# Substitutions at the interface between an antibody Fv and a LuxR-family protein

The surface covered by the binder is largely helical. It runs from a stretch rich in lysine, arginine and asparagine, across a short loop containing glycine and aspartate, to hydrophobic residues near the N-terminus. It belongs to a LuxR-family regulatory protein from *Nonomuraea*, and the sequence used here may represent a single domain.

Target sequence: MRVDDAAFESVFTSLSKREIEVMDLIADGESNGQIARRLFLSEKTVKNHVNRIYAKLGVDSRVTAIGLWRSRHQ

Starting antibody Fv: VH: QVQLQQSGAELVRAGSSVKMSCKASGYTFTGPQMNWVKQRPGQGLEWIGYIMTYIDGASYNEKFKGKTTLTVDRSSSTAYMQLRSLTSEDAAVYFCARLHFTPGDDDEIAFDSWGQGTTLTVSS VL: DIQMTQTTSSLSASLGDRVTISCRASQDVYDFLNWYQQKPDGTVKLLIYYSSKLQSGVPSRFSGSGSGTDYSLTISNLEHEDIATYFCQQLEGARATFGGGTKLEIK

Predicted starting complex, target first:
Amino acid sequence: MRVDDAAFESVFTSLSKREIEVMDLIADGESNGQIARRLFLSEKTVKNHVNRIYAKLGVDSRVTAIGLWRSRHQ
Amino acid sequence: QVQLQQSGAELVRAGSSVKMSCKASGYTFTGPQMNWVKQRPGQGLEWIGYIMTYIDGASYNEKFKGKTTLTVDRSSSTAYMQLRSLTSEDAAVYFCARLHFTPGDDDEIAFDSWGQGTTLTVSS
Amino acid sequence: DIQMTQTTSSLSASLGDRVTISCRASQDVYDFLNWYQQKPDGTVKLLIYYSSKLQSGVPSRFSGSGSGTDYSLTISNLEHEDIATYFCQQLEGARATFGGGTKLEIK
Repeated sequence: MRVDDAAFESVFTSLSKREIEVMDLIADGESNGQIARRLFLSEKTVKNHVNRIYAKLGVDSRVTAIGLWRSRHQ
Repeated sequence: QVQLQQSGAELVRAGSSVKMSCKASGYTFTGPQMNWVKQRPGQGLEWIGYIMTYIDGASYNEKFKGKTTLTVDRSSSTAYMQLRSLTSEDAAVYFCARLHFTPGDDDEIAFDSWGQGTTLTVSS
Repeated sequence: DIQMTQTTSSLSASLGDRVTISCRASQDVYDFLNWYQQKPDGTVKLLIYYSSKLQSGVPSRFSGSGSGTDYSLTISNLEHEDIATYFCQQLEGARATFGGGTKLEIK
């Protein structure tokens, strides 16, 4: 059940600009290594972004994160 | 002021179930997930799982699947934990704790507020 | 699953001492390591987040350090109210794992 649009959107707006950029690439099917090369970051930095994204979204898998992220863009 | 007020101590018979509560105040409940933590007497902290508050969903430490059900009542800003088929191993203090993150400080992701704990005693 | 190990389960020290409590992760946790204090009455509070950042209202005599798999909590100028059990915690996304705890006693 979706609570309401304001609560749902508030969680997603807690992501930084860079975290949104990383999550968009995750949703496009890119691996951490591919994201690192694309964004000119280390894989450690990408893993840090991924960990923050998952914590803020309240998810514990890549598949769940992608599903949740795509439901926002509907 | 953020507060997590947990329900009172419970004495419950082995084999039965118990449901305890964690009422949140001082912040917007729908957003931060609610976590539950077990502590047996003289033991450390053991993470049970979390319940999402802005969408349906819970995730459990594998050890507690089948034992524990997490729910929320968004209208009363209250999280619940039910334990079933109680045994002496379930006698413990149970805490709720919110996972907090601060806009503008991407590194502040932690259990920043804890309930006072609910003591569960299991009788034979 | 990531395991968190606090090798010292109990530590005795004197008032005014500087003590260091260690925490080791079974794999890199990328500085997503928090420290909590549990007082003898059972109350728990956050001390340190992201390995080294001090939570608001926590005395500056508490500090955290480390990286990779090895992290430490340091208490300088030990005071009586620092009698507590200290837990490290890592976050892997939304999942949490606690260390076994280090009980600090004043001798």

All structures and binding effects described here are computed, and none has been tested experimentally. Binder residues carry the prefix H: or L: for the heavy or light chain, whereas target residues have none. Numbering is sequential along each chain and follows no antibody convention. Each round modifies the reference, the best design up to that point.

## 1. H:S59R/L:R95K

Both original residues engage Asp60, H:Ser59 through a hydrogen bond and L:Arg95 through packing and a salt bridge. Predicted affinity falls sharply, and the starting design remains the reference. The variant cannot be placed reliably, but added positive charge near Asp60 apparently does not make up for the original geometry.

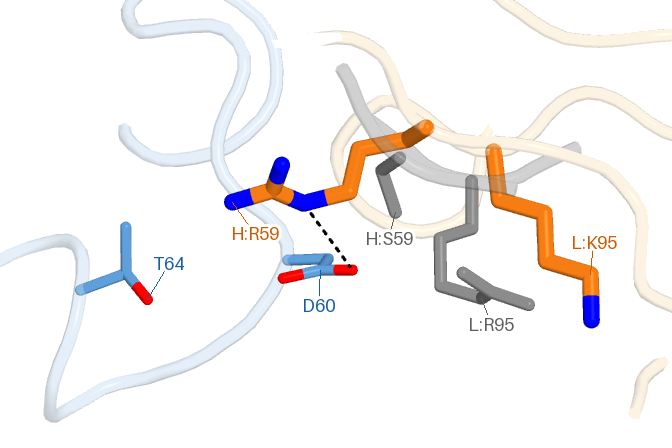
H:S59R/L:R95K near Asp60 and Thr64, with old side chains in gray, new ones in orange and target residues in blue. Only one of the repeated predictions is pictured each time, with dashes for its possible hydrogen bonds; a bond that most other predictions lack is treated as absent in the text.

## 2. H:F101T/L:Y50F

H:Phe101 in CDR-H3 rests against Ser14 and Lys56, while L:Tyr50 in CDR-L2 hydrogen-bonds to Arg52. The variant is a poorer predicted binder and is set aside. Its binding mode is uncertain; the loss of either the phenylalanine ring or the tyrosine hydroxyl could be responsible.

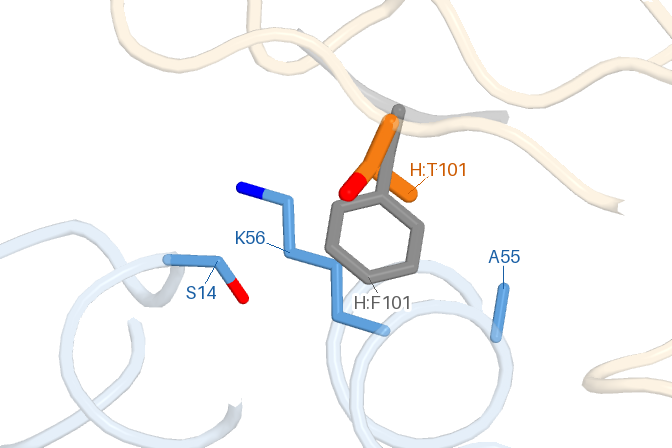
H:F101T beside Ser14, Ala55 and Lys56.

## 3. L:G93N/L:R95H

In CDR-L3, the backbone of L:Gly93 hydrogen-bonds to Asn51, and L:Arg95 pairs with Asp60. Replacing both is predicted to impair binding severely. No dependable complex emerges, although histidine, being shorter and mostly neutral, would probably not sustain the salt bridge.

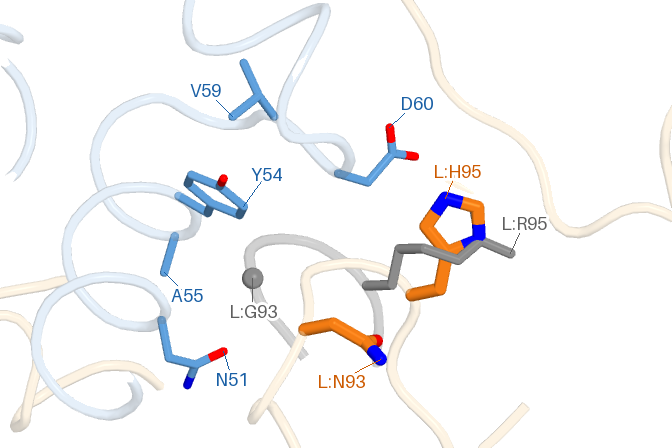
L:G93N/L:R95H superposed on the reference pose, near Asn51, Tyr54 and Asp60.

## 4. H:Y54Q/H:I55V

H:Tyr54 in CDR-H2 lies against Phe8 and Val11, hydrogen-bonds to the Leu57 backbone and shares a main-chain hydrogen bond with Val3. H:Ile55 only grazes Met1, Val3, Phe8 and Leu68. Together the substitutions are predicted to be harmful. The new contacts are unresolved, but both changes withdraw nonpolar surface from a hydrophobic patch, which may explain the loss.

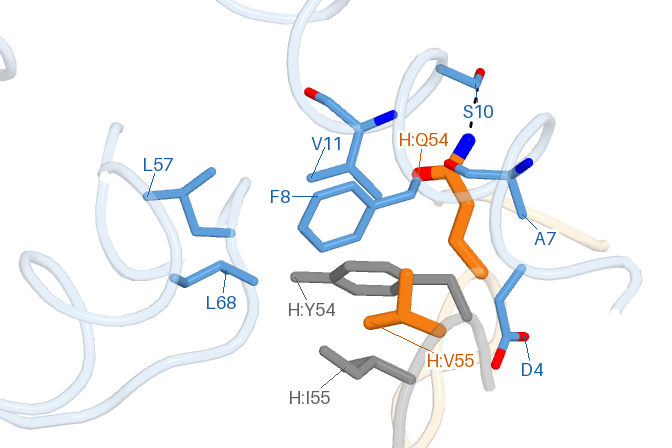
H:Y54Q/H:I55V among Phe8, Val11, Leu57 and Leu68.

## 5. H:I55P/L:Y30W

Proline replaces H:Ile55 at the edge of that patch, and tryptophan replaces L:Tyr30, which lies along Lys44 and Lys47 from CDR-L1. Predicted affinity falls steeply. Without a trustworthy structure the cause is open: proline may distort CDR-H2, or the larger ring may fit poorly against the lysines.

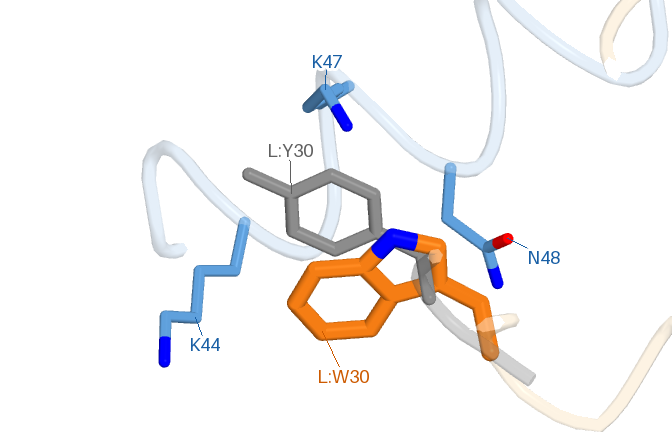
L:Y30W with Lys44, Lys47 and Asn48.

## 6. H:Y54F/L:A94F

This round removes the hydroxyl of H:Tyr54, the residue bonded to the Leu57 backbone, and enlarges L:Ala94, which contacts Gly58. The result is a much poorer predicted binder, with no well-defined orientation. A lost hydrogen bond and crowding near Gly58 are both plausible causes.

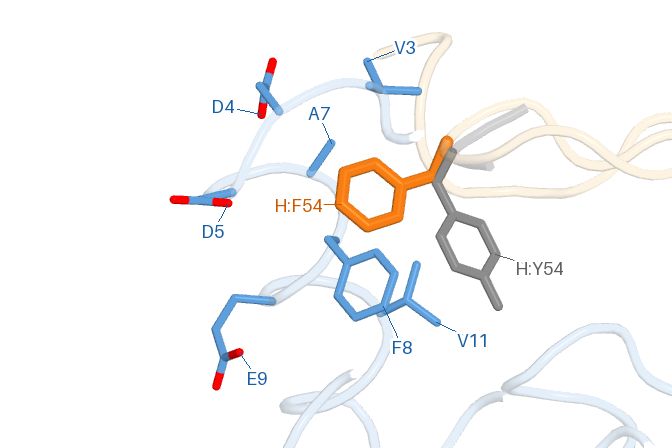
H:Y54F overlaid on the reference pose, near Val3, Phe8 and Val11.

## 7. H:Y54M/H:D106Q

Methionine replaces the H:Tyr54 ring beside Phe8 and Val11. Glutamine replaces H:Asp106, which forms a salt bridge with Lys56 but sits near the like charge of Glu19. The pair is predicted to be very harmful. Although the contacts cannot be assigned, any relief of repulsion seems outweighed by losing the ring, the salt bridge or both.

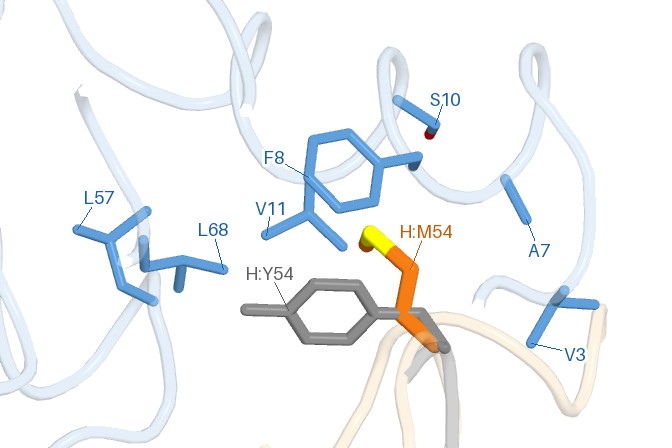
H:Y54M placed on the reference pose, beside Phe8, Val11 and Leu57.

## 8. H:D56F/H:F101V

H:Asp56 contacts Met1 and hydrogen-bonds to its backbone, and H:Phe101 covers Ser14 and Lys56. With both replaced, predicted affinity falls far below that of the reference. The model offers no reliable arrangement, so lost polar bonding and the shorter reach of valine remain only candidate explanations.

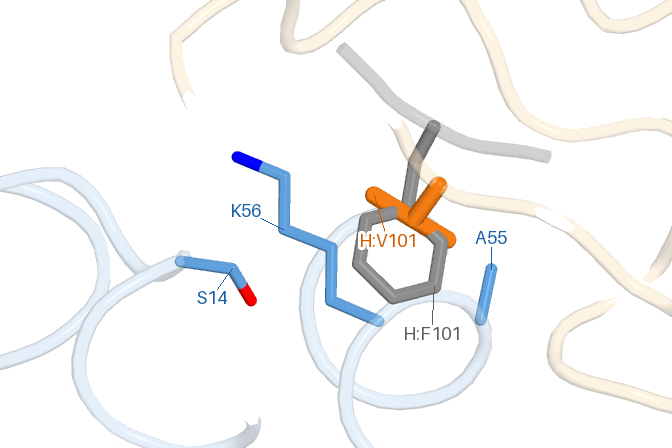
H:F101V next to Ser14, Ala55 and Lys56.

## 9. H:Y54L/H:L99H

Leucine takes the place of H:Tyr54 at the hydrophobic patch, and histidine that of H:Leu99, a CDR-H3 residue in marginal contact with Ala55. The combination is predicted to impair binding greatly, and its placement is uncertain. Hydrophobicity alone may not replace tyrosine, though the histidine could also be at fault.

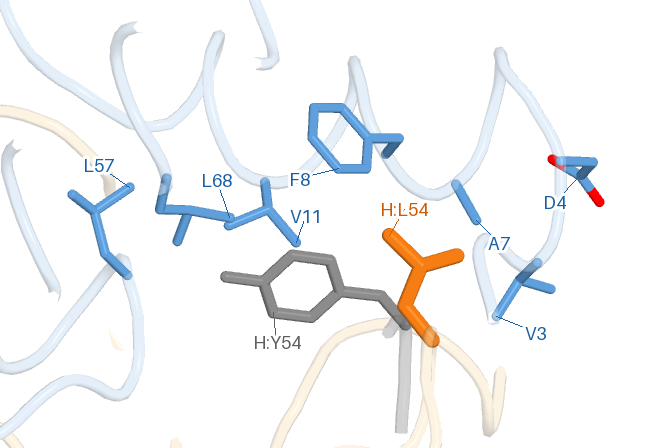
H:Y54L superposed on the reference pose, with Phe8, Val11, Leu57 and Leu68.

## 10. H:D107S/L:A94N

H:Asp107 in CDR-H3 forms a salt bridge with Arg52, and L:Ala94 sits against Gly58. Predicted affinity rises substantially, and this variant becomes the reference.

H:Ser107 now hydrogen-bonds to Lys56, while L:Asn94 contacts the target's Tyr54 and Ala55 and hydrogen-bonds to the Val59 backbone. Elsewhere, H:Tyr50 bonds to the Asp60 backbone, H:Leu99 settles against Ala55, and L:Asp31 gains a salt bridge with Lys44. The hydrogen bonds from L:Tyr50 to Arg52 and from L:Leu91 to Asn51 disappear. A compact amide can satisfy exposed loop backbone as alanine cannot, which may contribute, but the effects of the two substitutions cannot be separated.

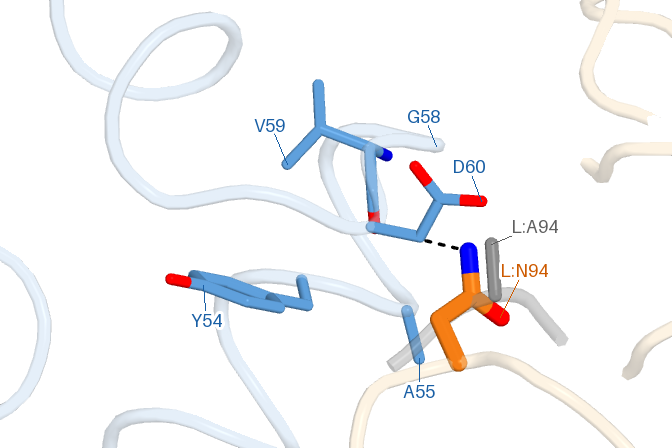
L:A94N with the target's Tyr54, Ala55, Gly58, Val59 and Asp60.

## 11. H:M52L/H:D105E

H:Met52 in CDR-H2 lies over Gly58, and H:Asp105 in CDR-H3 hydrogen-bonds to Ser16. These substitutions are predicted to improve binding, and both are carried into the new reference.

H:Leu52 keeps the Gly58 contact, whereas H:Glu105 only brushes Ser16. H:Gly104 gains a main-chain hydrogen bond with Ser14, and H:Tyr50 loses its bond to Asp60. The less flexible leucine may cover the glycine at lower entropic cost, or the benefit may come from an adjustment of CDR-H3.

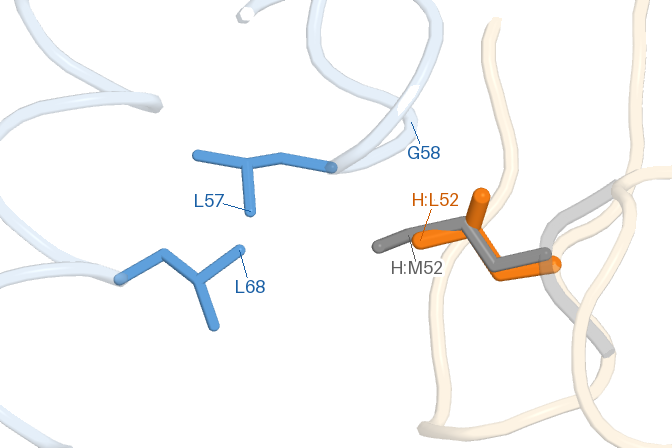
H:M52L near Leu57, Gly58 and Leu68.

## 12. H:Q33N/H:L52F

In the current reference, H:Gln33 of CDR-H1 makes only slight contact with Ala55 and Gly58, and H:Leu52 covers Gly58. The variant is a far poorer predicted binder.

Local contacts increase: H:Asn33 bonds to the Gly58 backbone, and H:Phe52 spans Gly58 and Val59. However, H:Gly104 loses its bond to Ser14, L:Glu92 its packing against Asn51, and L:Asn94 its packing against Ala55. Accommodating the new residues may therefore displace other loops.

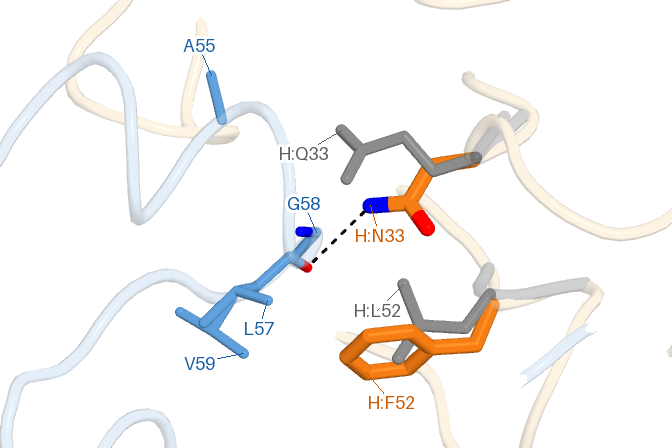
H:Q33N/H:L52F around Ala55, Leu57, Gly58 and Val59.

## 13. H:T53I/H:F101L

H:Thr53 scarcely reaches Val3, while H:Phe101 rests on Ser14 and Lys56. Exchanging them is predicted to be strongly harmful.

The binder shifts, leaving H:Ile53 without a stable contact and H:Leu101 against Arg52. H:Ile109 and L:Asp31 gain packing along the basic helix, but H:Tyr54 loses Phe8 and Leu57. Since threonine and valine at H:101 also occur in unfavorable pairs, the aromatic ring may help fix the orientation, although it is never changed alone.

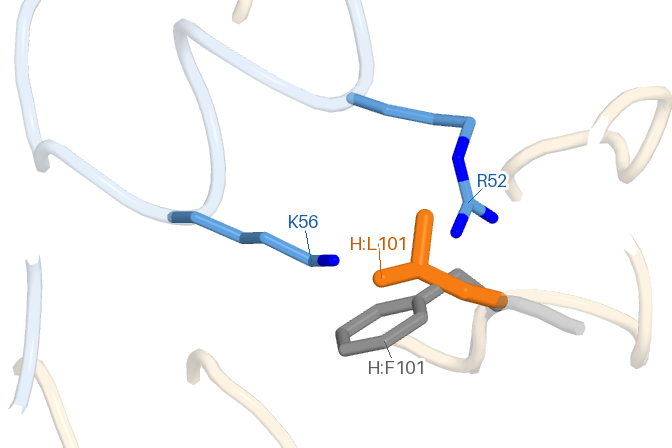
H:F101L near Arg52 and Lys56, with the reference binder laid onto the new pose.

## 14. L:Y30E/L:R95Y

Glutamate replaces L:Tyr30 beside Lys44 and Lys47, and tyrosine replaces L:Arg95, the partner of Asp60. Predicted affinity falls by a wide margin, and no clear binding mode is obtained. Tyrosine cannot form the salt bridge, and any attraction between glutamate and the lysines appears insufficient to compensate.

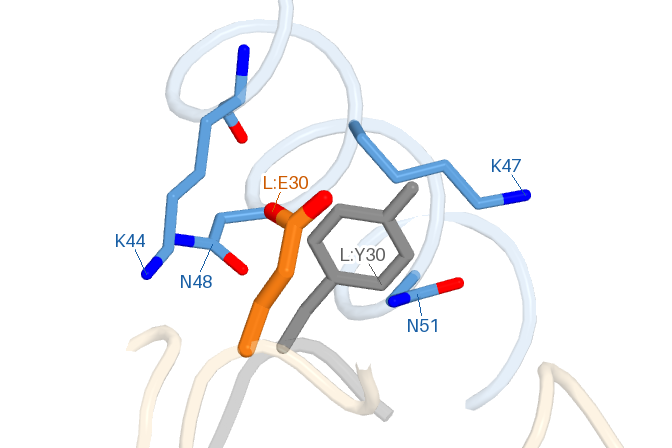
L:Y30E overlaid on the reference pose, with Lys44, Lys47, Asn48 and Asn51.

## 15. H:L52I/L:Y30D

H:Leu52, over Gly58, becomes its β-branched isomer, and L:Tyr30, along Lys44 and Lys47, becomes aspartate. This pair is predicted to impair binding severely. The geometry is undetermined, but the lysines may favor a ring against their aliphatic stems over an opposite charge. Isoleucine may also fit less well.

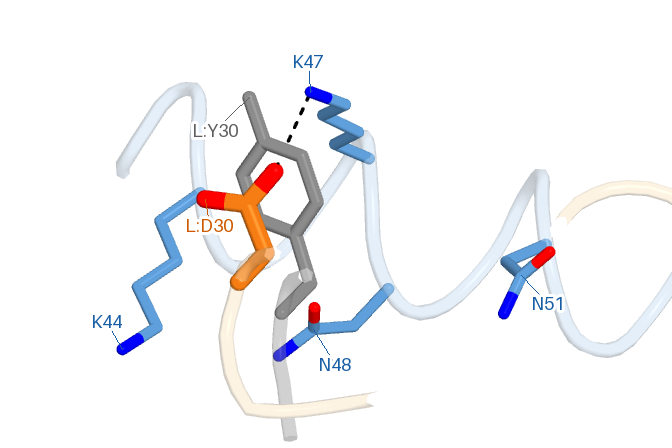
L:Y30D beside Lys44, Lys47, Asn48 and Asn51.

## 16. H:L52S/L:Y30T

Small hydroxyl-bearing residues replace H:Leu52 at Gly58 and L:Tyr30 at the two lysines. Predicted affinity falls.

H:Ser52 merely skims Leu57 and Gly58, and L:Thr30 retains only Lys47. H:Tyr54 trades Phe8 and Leu57 for Ser10, while H:Tyr50 gains contacts with Val59 and the Asp60 backbone. The smaller side chains probably leave both sites underfilled.

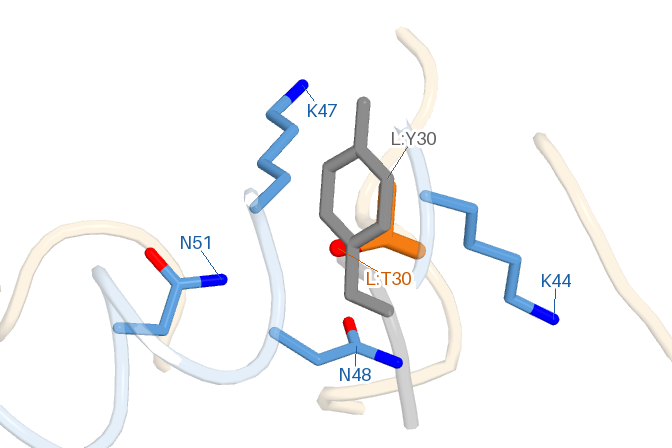
L:Y30T near Lys44, Lys47, Asn48 and Asn51.

## 17. H:L52N/L:N94W

H:Leu52 covers Gly58, and L:Asn94 touches the target's Tyr54 and Ala55 while bonding to the Val59 backbone. Their replacement yields a much poorer predicted binder.

H:Asn52 hydrogen-bonds to the backbone of Leu57 and Gly58, and H:Gln33 to that of Ala55 and Lys56. L:Trp94 lies against Tyr54 and Asp60 without the Val59 bond, L:Arg95 loses its salt bridge to Asp60, and L:Glu92 leaves Asn51. The bulky indole may exclude the arginine, at a cost the new hydrogen bonds do not repay.

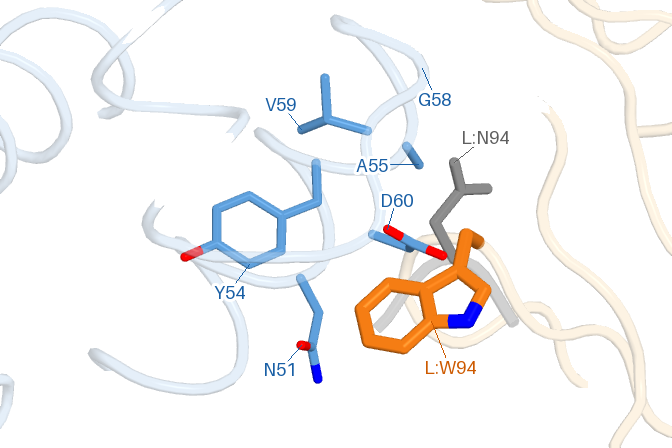
L:N94W among the target's Asn51, Tyr54, Ala55, Val59 and Asp60.

## The resulting design and the preferences of the target

The best design is the reference from round 11, which carries H:M52L/H:D105E/H:D107S/L:A94N. It is a far better predicted binder than the starting Fv, and its interface is modelled with confidence.

Final sequence: VH: QVQLQQSGAELVRAGSSVKMSCKASGYTFTGPQMNWVKQRPGQGLEWIGYILTYIDGASYNEKFKGKTTLTVDRSSSTAYMQLRSLTSEDAAVYFCARLHFTPGEDSEIAFDSWGQGTTLTVSS VL: DIQMTQTTSSLSASLGDRVTISCRASQDVYDFLNWYQQKPDGTVKLLIYYSSKLQSGVPSRFSGSGSGTDYSLTISNLEHEDIATYFCQQLEGNRATFGGGTKLEIK

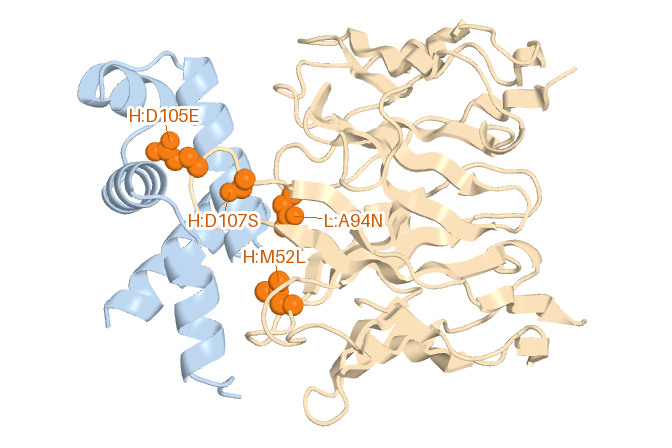
The whole final complex, with the target in pale blue, the binder in pale orange and side chains that differ from the start as orange spheres.

Because substitutions come in pairs, preferences at single positions are inferences. At the loop from Gly58 to Asp60, the predictions favor a medium-sized aliphatic residue, H:Leu52, covering the glycine alongside H:Tyr50. They also favor a compact amide, L:Asn94, for the Val59 backbone, with H:Ser59 and L:Arg95 holding Asp60.

At the hydrophobic patch, H:Tyr54 supplies both a ring and a hydrogen bond, supported by H:Ile55. Around Ser14 and Lys56, the favored arrangement combines aromatic H:Phe101, the H:Gly104 backbone and small, polar H:Ser107. Along the basic helix, it retains the rings of L:Tyr30 and L:Phe32, with L:Glu92 pairing with Lys47 and the L:Gly93 backbone bonding to Asn51.

The predictions argue against bulky aromatics at H:52 or L:94, against replacing L:Arg95, and against giving up the rings at H:54, H:101 or L:30, even for a complementary charge. They favor side chains that fit their own site while leaving the main contacts of neighboring loops in place.